# Tuning a minibinder against the enterocin A immunity protein

Target, the enterocin A immunity protein from Enterococcus: MGNAAEEKVLLLLQGIEENLAKEATATKVYSILKSAIIELSAPKIHGLQFKALLHDLLQKINIEIGLNGLKLDDDSQNKWNELEALYFEGLGSWAKSTTLARVLGSQQ

Starting binder, 81 residues: SDDEDDEASERIERLLLRIKAILQEIDRLLYRIVFEPGAGPLEELVSALYDRVGRLWIELRDLARAQHDRVEAREAARRAR

Backbone model:
Amino acid sequence: MGNAAEEKVLLLLQGIEENLAKEATATKVYSILKSAIIELSAPKIHGLQFKALLHDLLQKINIEIGLNGLKLDDDSQNKWNELEALYFEGLGSWAKSTTLARVLGSQQ
Amino acid sequence: SDDEDDEASERIERLLLRIKAILQEIDRLLYRIVFEPGAGPLEELVSALYDRVGRLWIELRDLARAQHDRVEAREAARRAR
């Protein structure tokens, strides 16, 4: 099966999708979410590939919130916040290495 | 204020440059993971770089939203006259 964190991410996204489906005017964001859920649900998508696809979604939605004035309803915003926490805590828990610190330091 | 807008715009630009640089490094590492023997252990490094990019995007989002809201507030005040 998939990673427990990956499964929870999909449940959160599906909940946001359901909320947006009730709004007649959220077609762009709904389309972005629907496409992402399809990609993330594919049987072979796990681990780093899952994280890469989720990153693309985070970028698209954060552009909409920050630059285009998207406001999610409270329930969807709470789910989005939990998803972001999962992205850093559950999917990236292996991110502490000396090699990483060296690479990130050299990019400054 | 205009000073707040200028500072936010400068910070946003710096964040975009950092994001671009890290994404370019991720692309190089992904190539190595797929095509070079013995490079599989770099997956944790790529994951950490995605975390860093994600945090930069959240900071950028918050700055951009504050600037967007300031612009909308000024436009609303102007139209109310």

The site is mostly helical. It runs from the target's Leu48, Lys51 and His55 past Gln59 and Asn62 to a loop spanning Asn68 to Lys71, with Glu84, Tyr87 and Phe88 alongside. The binder lays its second helix along this surface, and every mutation below is in the binder. All structures and outcomes here are computed predictions, untested by experiment.

## 1. Val53 to Ile

The Val53 to Ile variant is predicted to bind far less strongly than the starting design, which stays in place. Both side chains pack against the target's His55, but the binder shifts, and its Arg65 gains packing on the target's Gly66. Isoleucine's extra carbon may be more than this spot can hold.

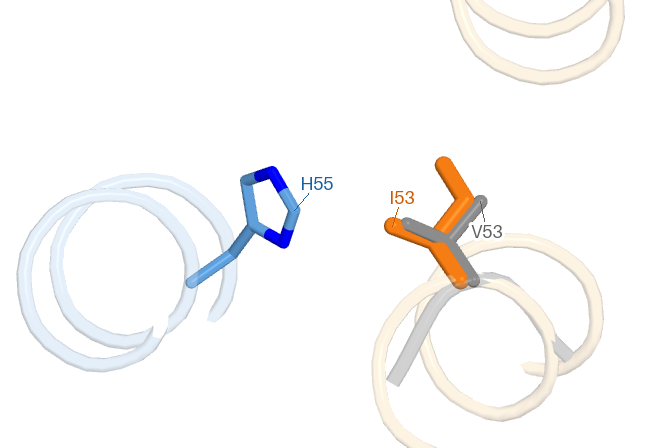
Val53 to Ile beside the target's His55, with the old side chain in gray, the new one in orange and the target in blue. The close-ups each come from a single predicted structure, whose polar contacts are dashed; only those that persist from model to model count as bonds in the text.

## 2. Arg61 to Lys, Ala64 to Thr, Arg65 to Thr

Modelling places these three mutations far below the starting design, and they are dropped. Arg61 had formed a hydrogen bond to the target's Asn62 and a salt bridge to its Glu84. Ala64 had rested on the target's Gly66 and Leu67, while Arg65 hydrogen-bonded to the backbone around the loop. The variant has no reliable docked position, and the blame cannot be divided.

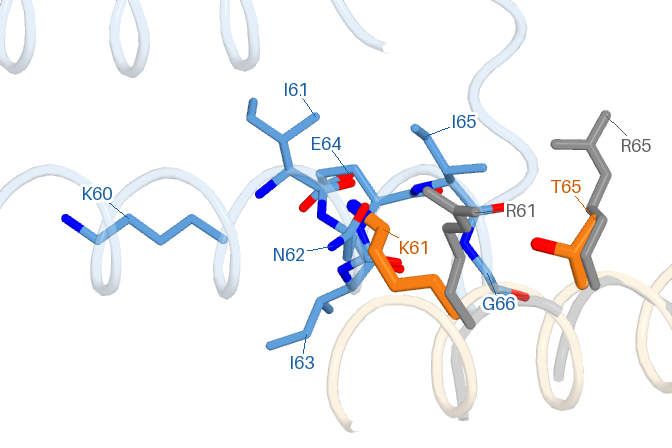
Arg61 to Lys and Arg65 to Thr, with target residues Lys60 through Gly66.

## 3. Val53 to Tyr, Trp57 to Phe

For Val53 to Tyr with Trp57 to Phe, predicted affinity declines steeply, so the starting design remains. No convincing complex emerges. Trp57 had packed on the target's Gln59 and Ile63 and hydrogen-bonded to that glutamine, a bond phenylalanine cannot make. Tyrosine may also crowd the target's His55.

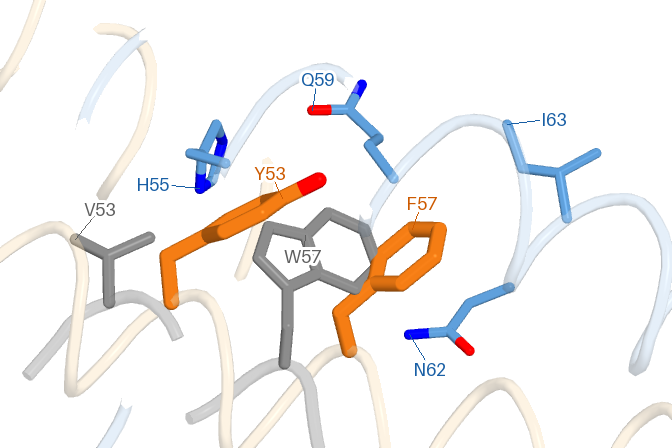
Val53 to Tyr and Trp57 to Phe near the target's His55, Gln59, Asn62 and Ile63.

## 4. His68 to Tyr

With His68 changed to Tyr, the binder is expected to outbind the starting design, and this becomes the best design so far. Histidine packed only on the target's Gly69, whereas tyrosine also covers its Asn68. The larger ring probably suits a loop where glycine leaves the backbone exposed.

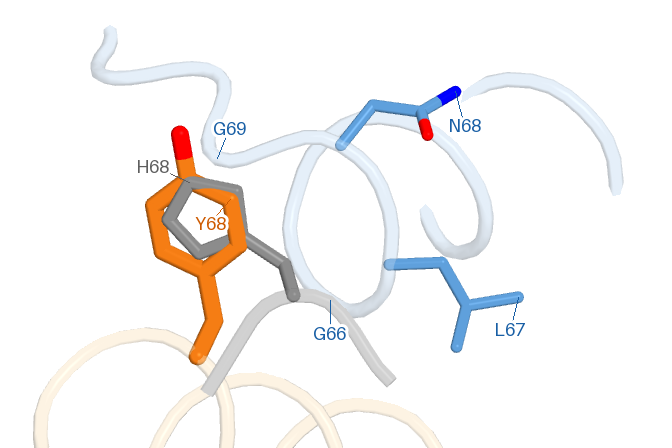
His68 to Tyr beside target residues Gly66 through Gly69.

## 5. Asp51 to Glu, Ala64 to Ser

The variant with Asp51 to Glu and Ala64 to Ser is predicted to bind less strongly than the best design so far, and is set aside. Glu51 keeps the salt bridge to the target's Lys51 and the packing on its Phe88. Ser64 touches the target's Gly66 and Leu67, as alanine did. These similar contacts do not explain the loss.

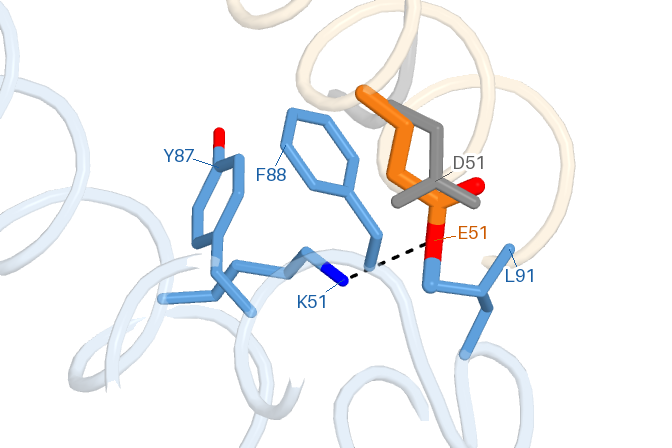
Asp51 to Glu among the target's Lys51, Tyr87, Phe88 and Leu91.

## 6. Val34 to Trp, Ile58 to His

Val34 to Trp with Ile58 to His lands far below the best design so far in predicted binding, and neither is kept. The model cannot place this variant with confidence. Val34, in the first helix, had no lasting target contact, while Ile58 packed on the target's Glu84 and Phe88. Polar histidine may suit that patch poorly, or the bulky tryptophan may disturb the binder itself.

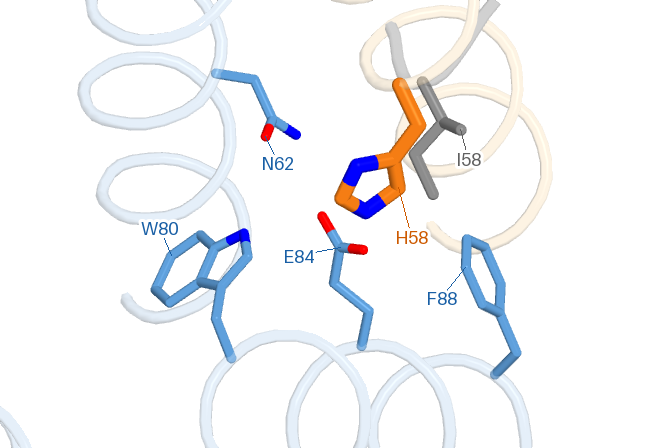
Ile58 to His near the target's Asn62, Trp80, Glu84 and Phe88.

## 7. Arg61 to Gln

For Arg61 to Gln, computed affinity falls sharply, and arginine stays. This one change leaves the binder without a dependable docked position. Glutamine can hydrogen-bond, but it is shorter and neutral. The likely loss is arginine's ability to engage the target's Asn62 while pairing with its negatively charged Glu84.

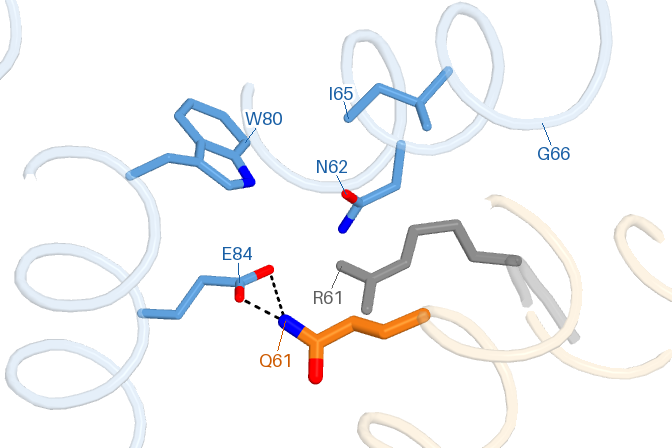
Arg61 to Gln near the target's Asn62, Ile65 and Glu84.

## 8. Leu23 to Met, Val53 to Ser

Carrying Leu23 to Met and Val53 to Ser, the binder is predicted to outperform the best design so far, and both are carried forward. Leu23 only grazed the target's His55, but flexible methionine packs against it from the first helix. Ser53 keeps valine's contact with that histidine and adds a hydrogen bond. Either could account for the gain, which comes despite the binder's Trp57 losing its hydrogen bond to the target's Gln59.

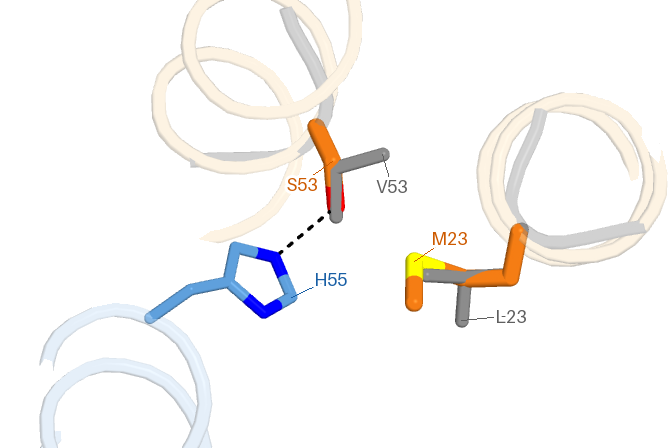
Leu23 to Met and Val53 to Ser around the target's His55.

## 9. Gly54 to Ala, Tyr68 to His

The variant with Gly54 to Ala and Tyr68 to His is predicted to bind about as strongly as the best design so far, and does not replace it. Alanine's methyl packs on the target's Tyr87 and Phe88, which glycine hardly reached. Histidine gives up tyrosine's packing on the target's Leu67, Asn68 and Gly69. These effects may cancel, though hydrogen bonds change too: the binder's Trp57 regains one to the target's Gln59, and its Tyr50 loses one to the target's Tyr87.

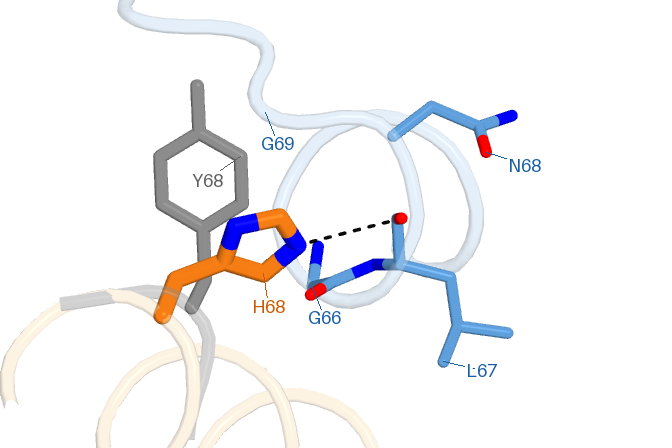
Tyr68 to His beside target residues Gly66 through Gly69.

## 10. Phe35 to His, Ala64 to Gly, Ala66 to Pro

Modelling puts this trio above the best design so far, and all three are adopted. Binder positions 35 and 66 make no persistent target contact before or after. Gly64 only brushes the target's Gly66 and Leu67, where alanine packed, but the binder's Arg61 and Leu60 now pack on those two, respectively. Removing the methyl may let the helix settle closer, or the helix-bending proline may reshape it. No mutation can be credited alone.

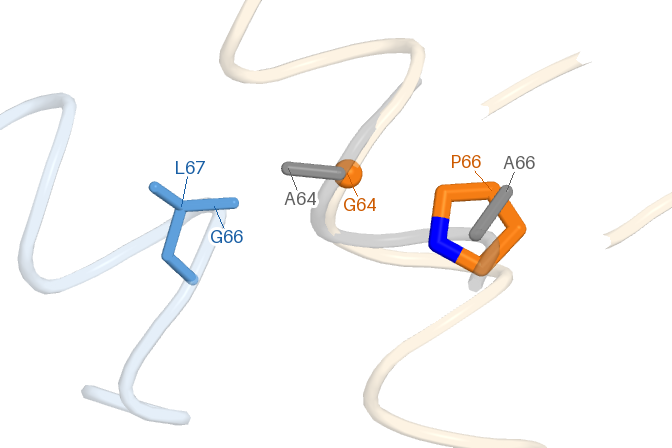
Ala64 to Gly and Ala66 to Pro, with the target's Gly66 and Leu67.

## 11. Ile58 to Tyr, Tyr68 to Val

For Ile58 to Tyr with Tyr68 to Val, predicted affinity declines, and the pair is discarded. Tyr58 trades contact with the target's Phe88 for its Leu58, Asn62 and Trp80, hydrogen-bonding to the tryptophan's backbone. However, Val68 holds only the target's Leu67, and the binder's Arg61 swaps its hydrogen bond from the target's Asn62 to Asn81. The new contacts apparently do not repay those lost.

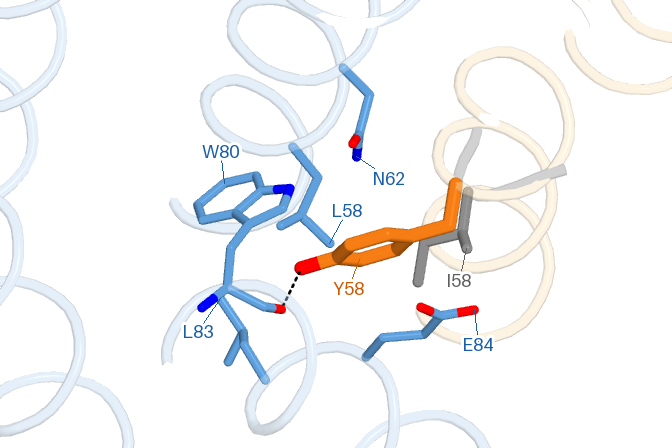
Ile58 to Tyr among the target's Leu58, Asn62, Trp80 and Glu84.

## 12. Gly54 to Gln, Arg55 to Lys, Tyr68 to Leu

With these three mutations, the binder is expected to fall far short of the best design so far, so none is retained. Gln54 packs on the target's Leu58, Tyr87 and Phe88, and Lys55 meets that phenylalanine as arginine did. Leu68 keeps the target's Leu67 but misses its Asn68 and Gly69, and the binder's Tyr50 stops packing on the target's Lys51. Poorer loop coverage or crowding by glutamine could be responsible.

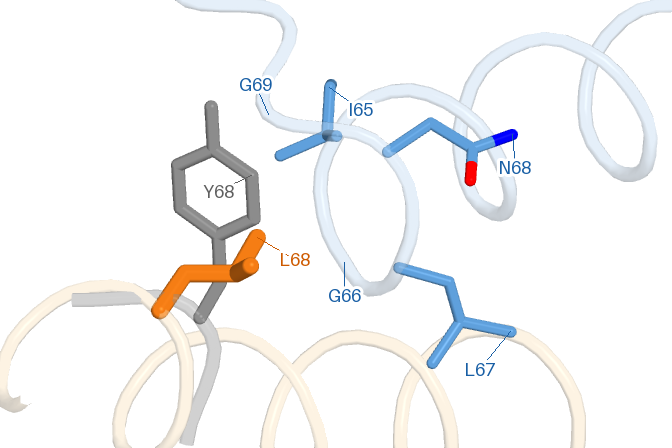
Tyr68 to Leu beside target residues Ile65 through Gly69.

## 13. Tyr50 to Asn, Arg55 to His

The variant with Tyr50 to Asn and Arg55 to His is predicted to bind far more weakly than the best design so far, and is dropped. It yields no trustworthy complex. Tyr50 had spanned the target's Leu48, Lys51, Ala52 and His55 and hydrogen-bonded to its Tyr87, while the binder's Arg55 lay on the target's Phe88. Asparagine is probably too small to replace that ring, though the histidine may also contribute.

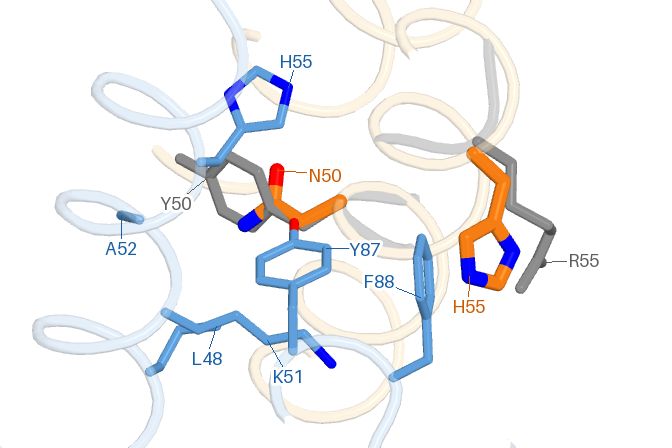
Tyr50 to Asn and Arg55 to His near the target's Leu48, Lys51, His55, Tyr87 and Phe88.

## 14. Tyr68 to Ser

Tyr68 to Ser comes out far below the best design so far in modelled binding, and tyrosine stays. Serine merely skims the target's Ile65, Gly66 and Gly69. The binder's Arg65 also loses its hydrogen bonds to the backbone of the target's Ile65 and Leu70, suggesting that the ring helps hold this whole end of the helix in place.

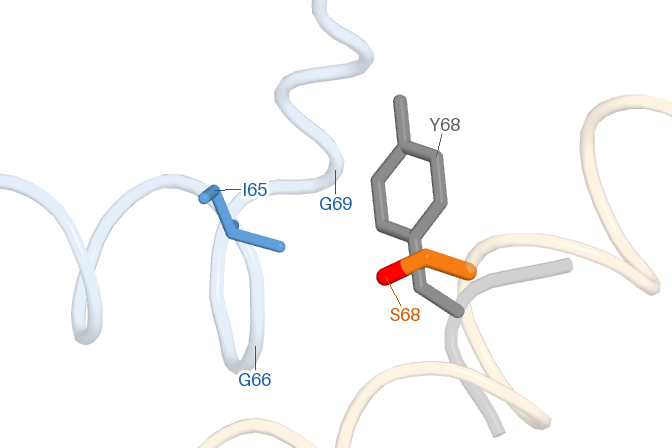
Tyr68 to Ser near the target's Ile65, Gly66 and Gly69.

## 15. Met23 to Leu, Tyr68 to Glu

For Met23 to Leu with Tyr68 to Glu, computed affinity drops heavily, and neither is kept. Leu23 again scarcely reaches the target's His55, and Glu68 finds no stable partner. The binder shifts, and its Arg65 loses its hydrogen bonds to the target's backbone. This resembles the serine result, although the leucine may share the blame.

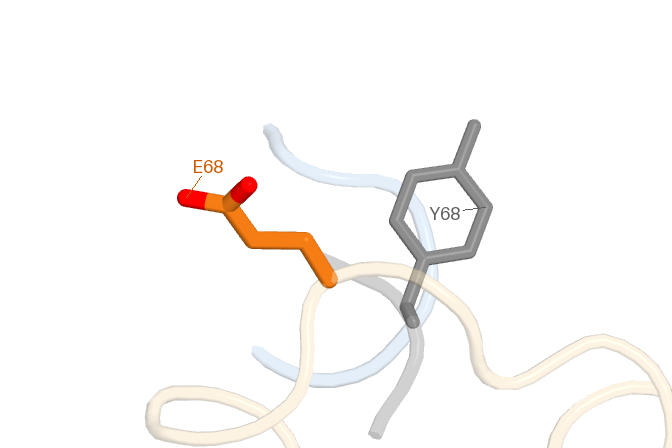
Tyr68 to Glu, with no target residue near enough to be drawn.

## 16. Ile12 to Leu, Arg61 to Asn, Tyr68 to Glu

With these three mutations included, the binder is predicted to trail far behind the best design so far, which stands. Its placement on the target becomes uncertain. Ile12 had only brushed the target's Leu67, so the likelier causes are losing Arg61's salt bridge and Tyr68's ring, both at positions already sensitive to single changes.

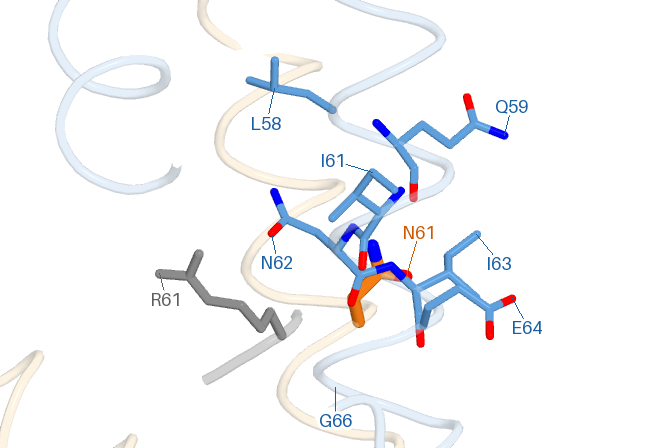
Arg61 to Asn near the target's Gln59, Asn62, Ile63 and Gly66.

## 17. Asp51 to Asn, Arg61 to Leu

The variant with Asp51 to Asn and Arg61 to Leu is predicted to bind far less strongly than the best design so far, and is not adopted. No reliable docking results. Both replacements are neutral, ruling out the salt bridges to the target's Lys51 and Glu84. Since changing Arg61 alone was already very costly, this says little about Asp51.

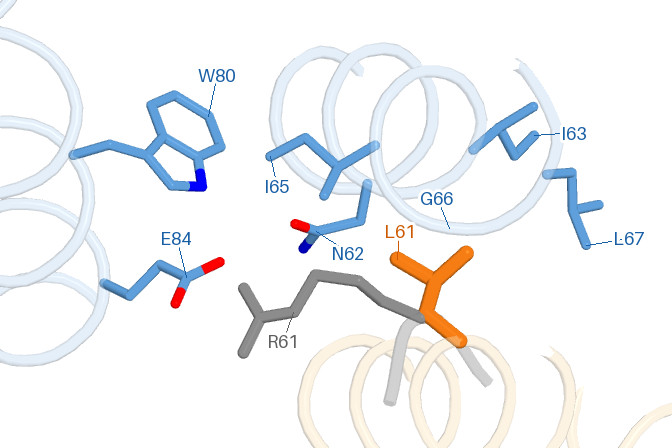
Arg61 to Leu near the target's Asn62, Ile65, Gly66 and Glu84.

## The final design

The best design overall is variant 10, which carries Leu23 to Met, Phe35 to His, Val53 to Ser, Ala64 to Gly, Ala66 to Pro and His68 to Tyr. It is predicted to bind far more strongly than the starting design, with a confidently modelled interface.

Final sequence: SDDEDDEASERIERLLLRIKAIMQEIDRLLYRIVHEPGAGPLEELVSALYDRSGRLWIELRDLGRPQYDRVEAREAARRAR

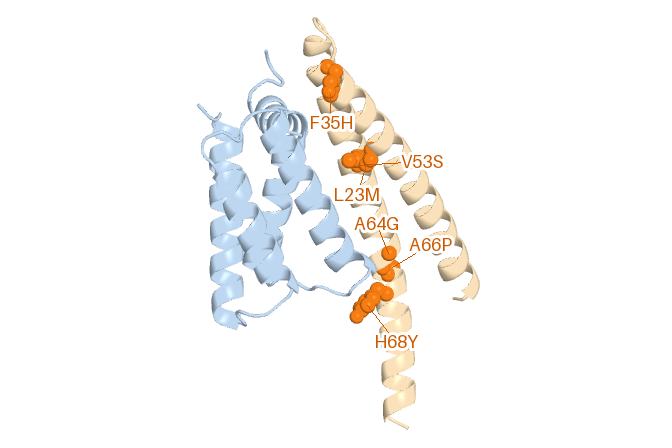
The final complex, with the target in pale blue, the binder in pale orange and side chains that differ from the start as orange spheres.

## What this target wants

The predictions most clearly favor two binder residues. Arg61 offers a long, positive side chain linking the target's Asn62 and Glu84, and every variant replacing it does far worse. Tyr68 spreads a broad ring over the target's Leu67, Asn68 and Gly69, apparently supporting the backbone hydrogen bonds made by the binder's Arg65.

Around the target's His55, the models favor a small hydrogen-bonding Ser53 together with Met23. Near the target's Gly66 and Leu67, they favor Gly64, though only as tested alongside His35 and Pro66. The binder's Tyr50 and Trp57 supply aromatic packing, Arg55 and Ile58 cover the target's Phe88, and Asp51 pairs with the target's Lys51. These look worth keeping, but none was changed alone.

In the binder, the predictions argue against adding bulk at position 53, losing the arginine at 61, and putting a small side chain, or probably an aliphatic or acidic one, at 68.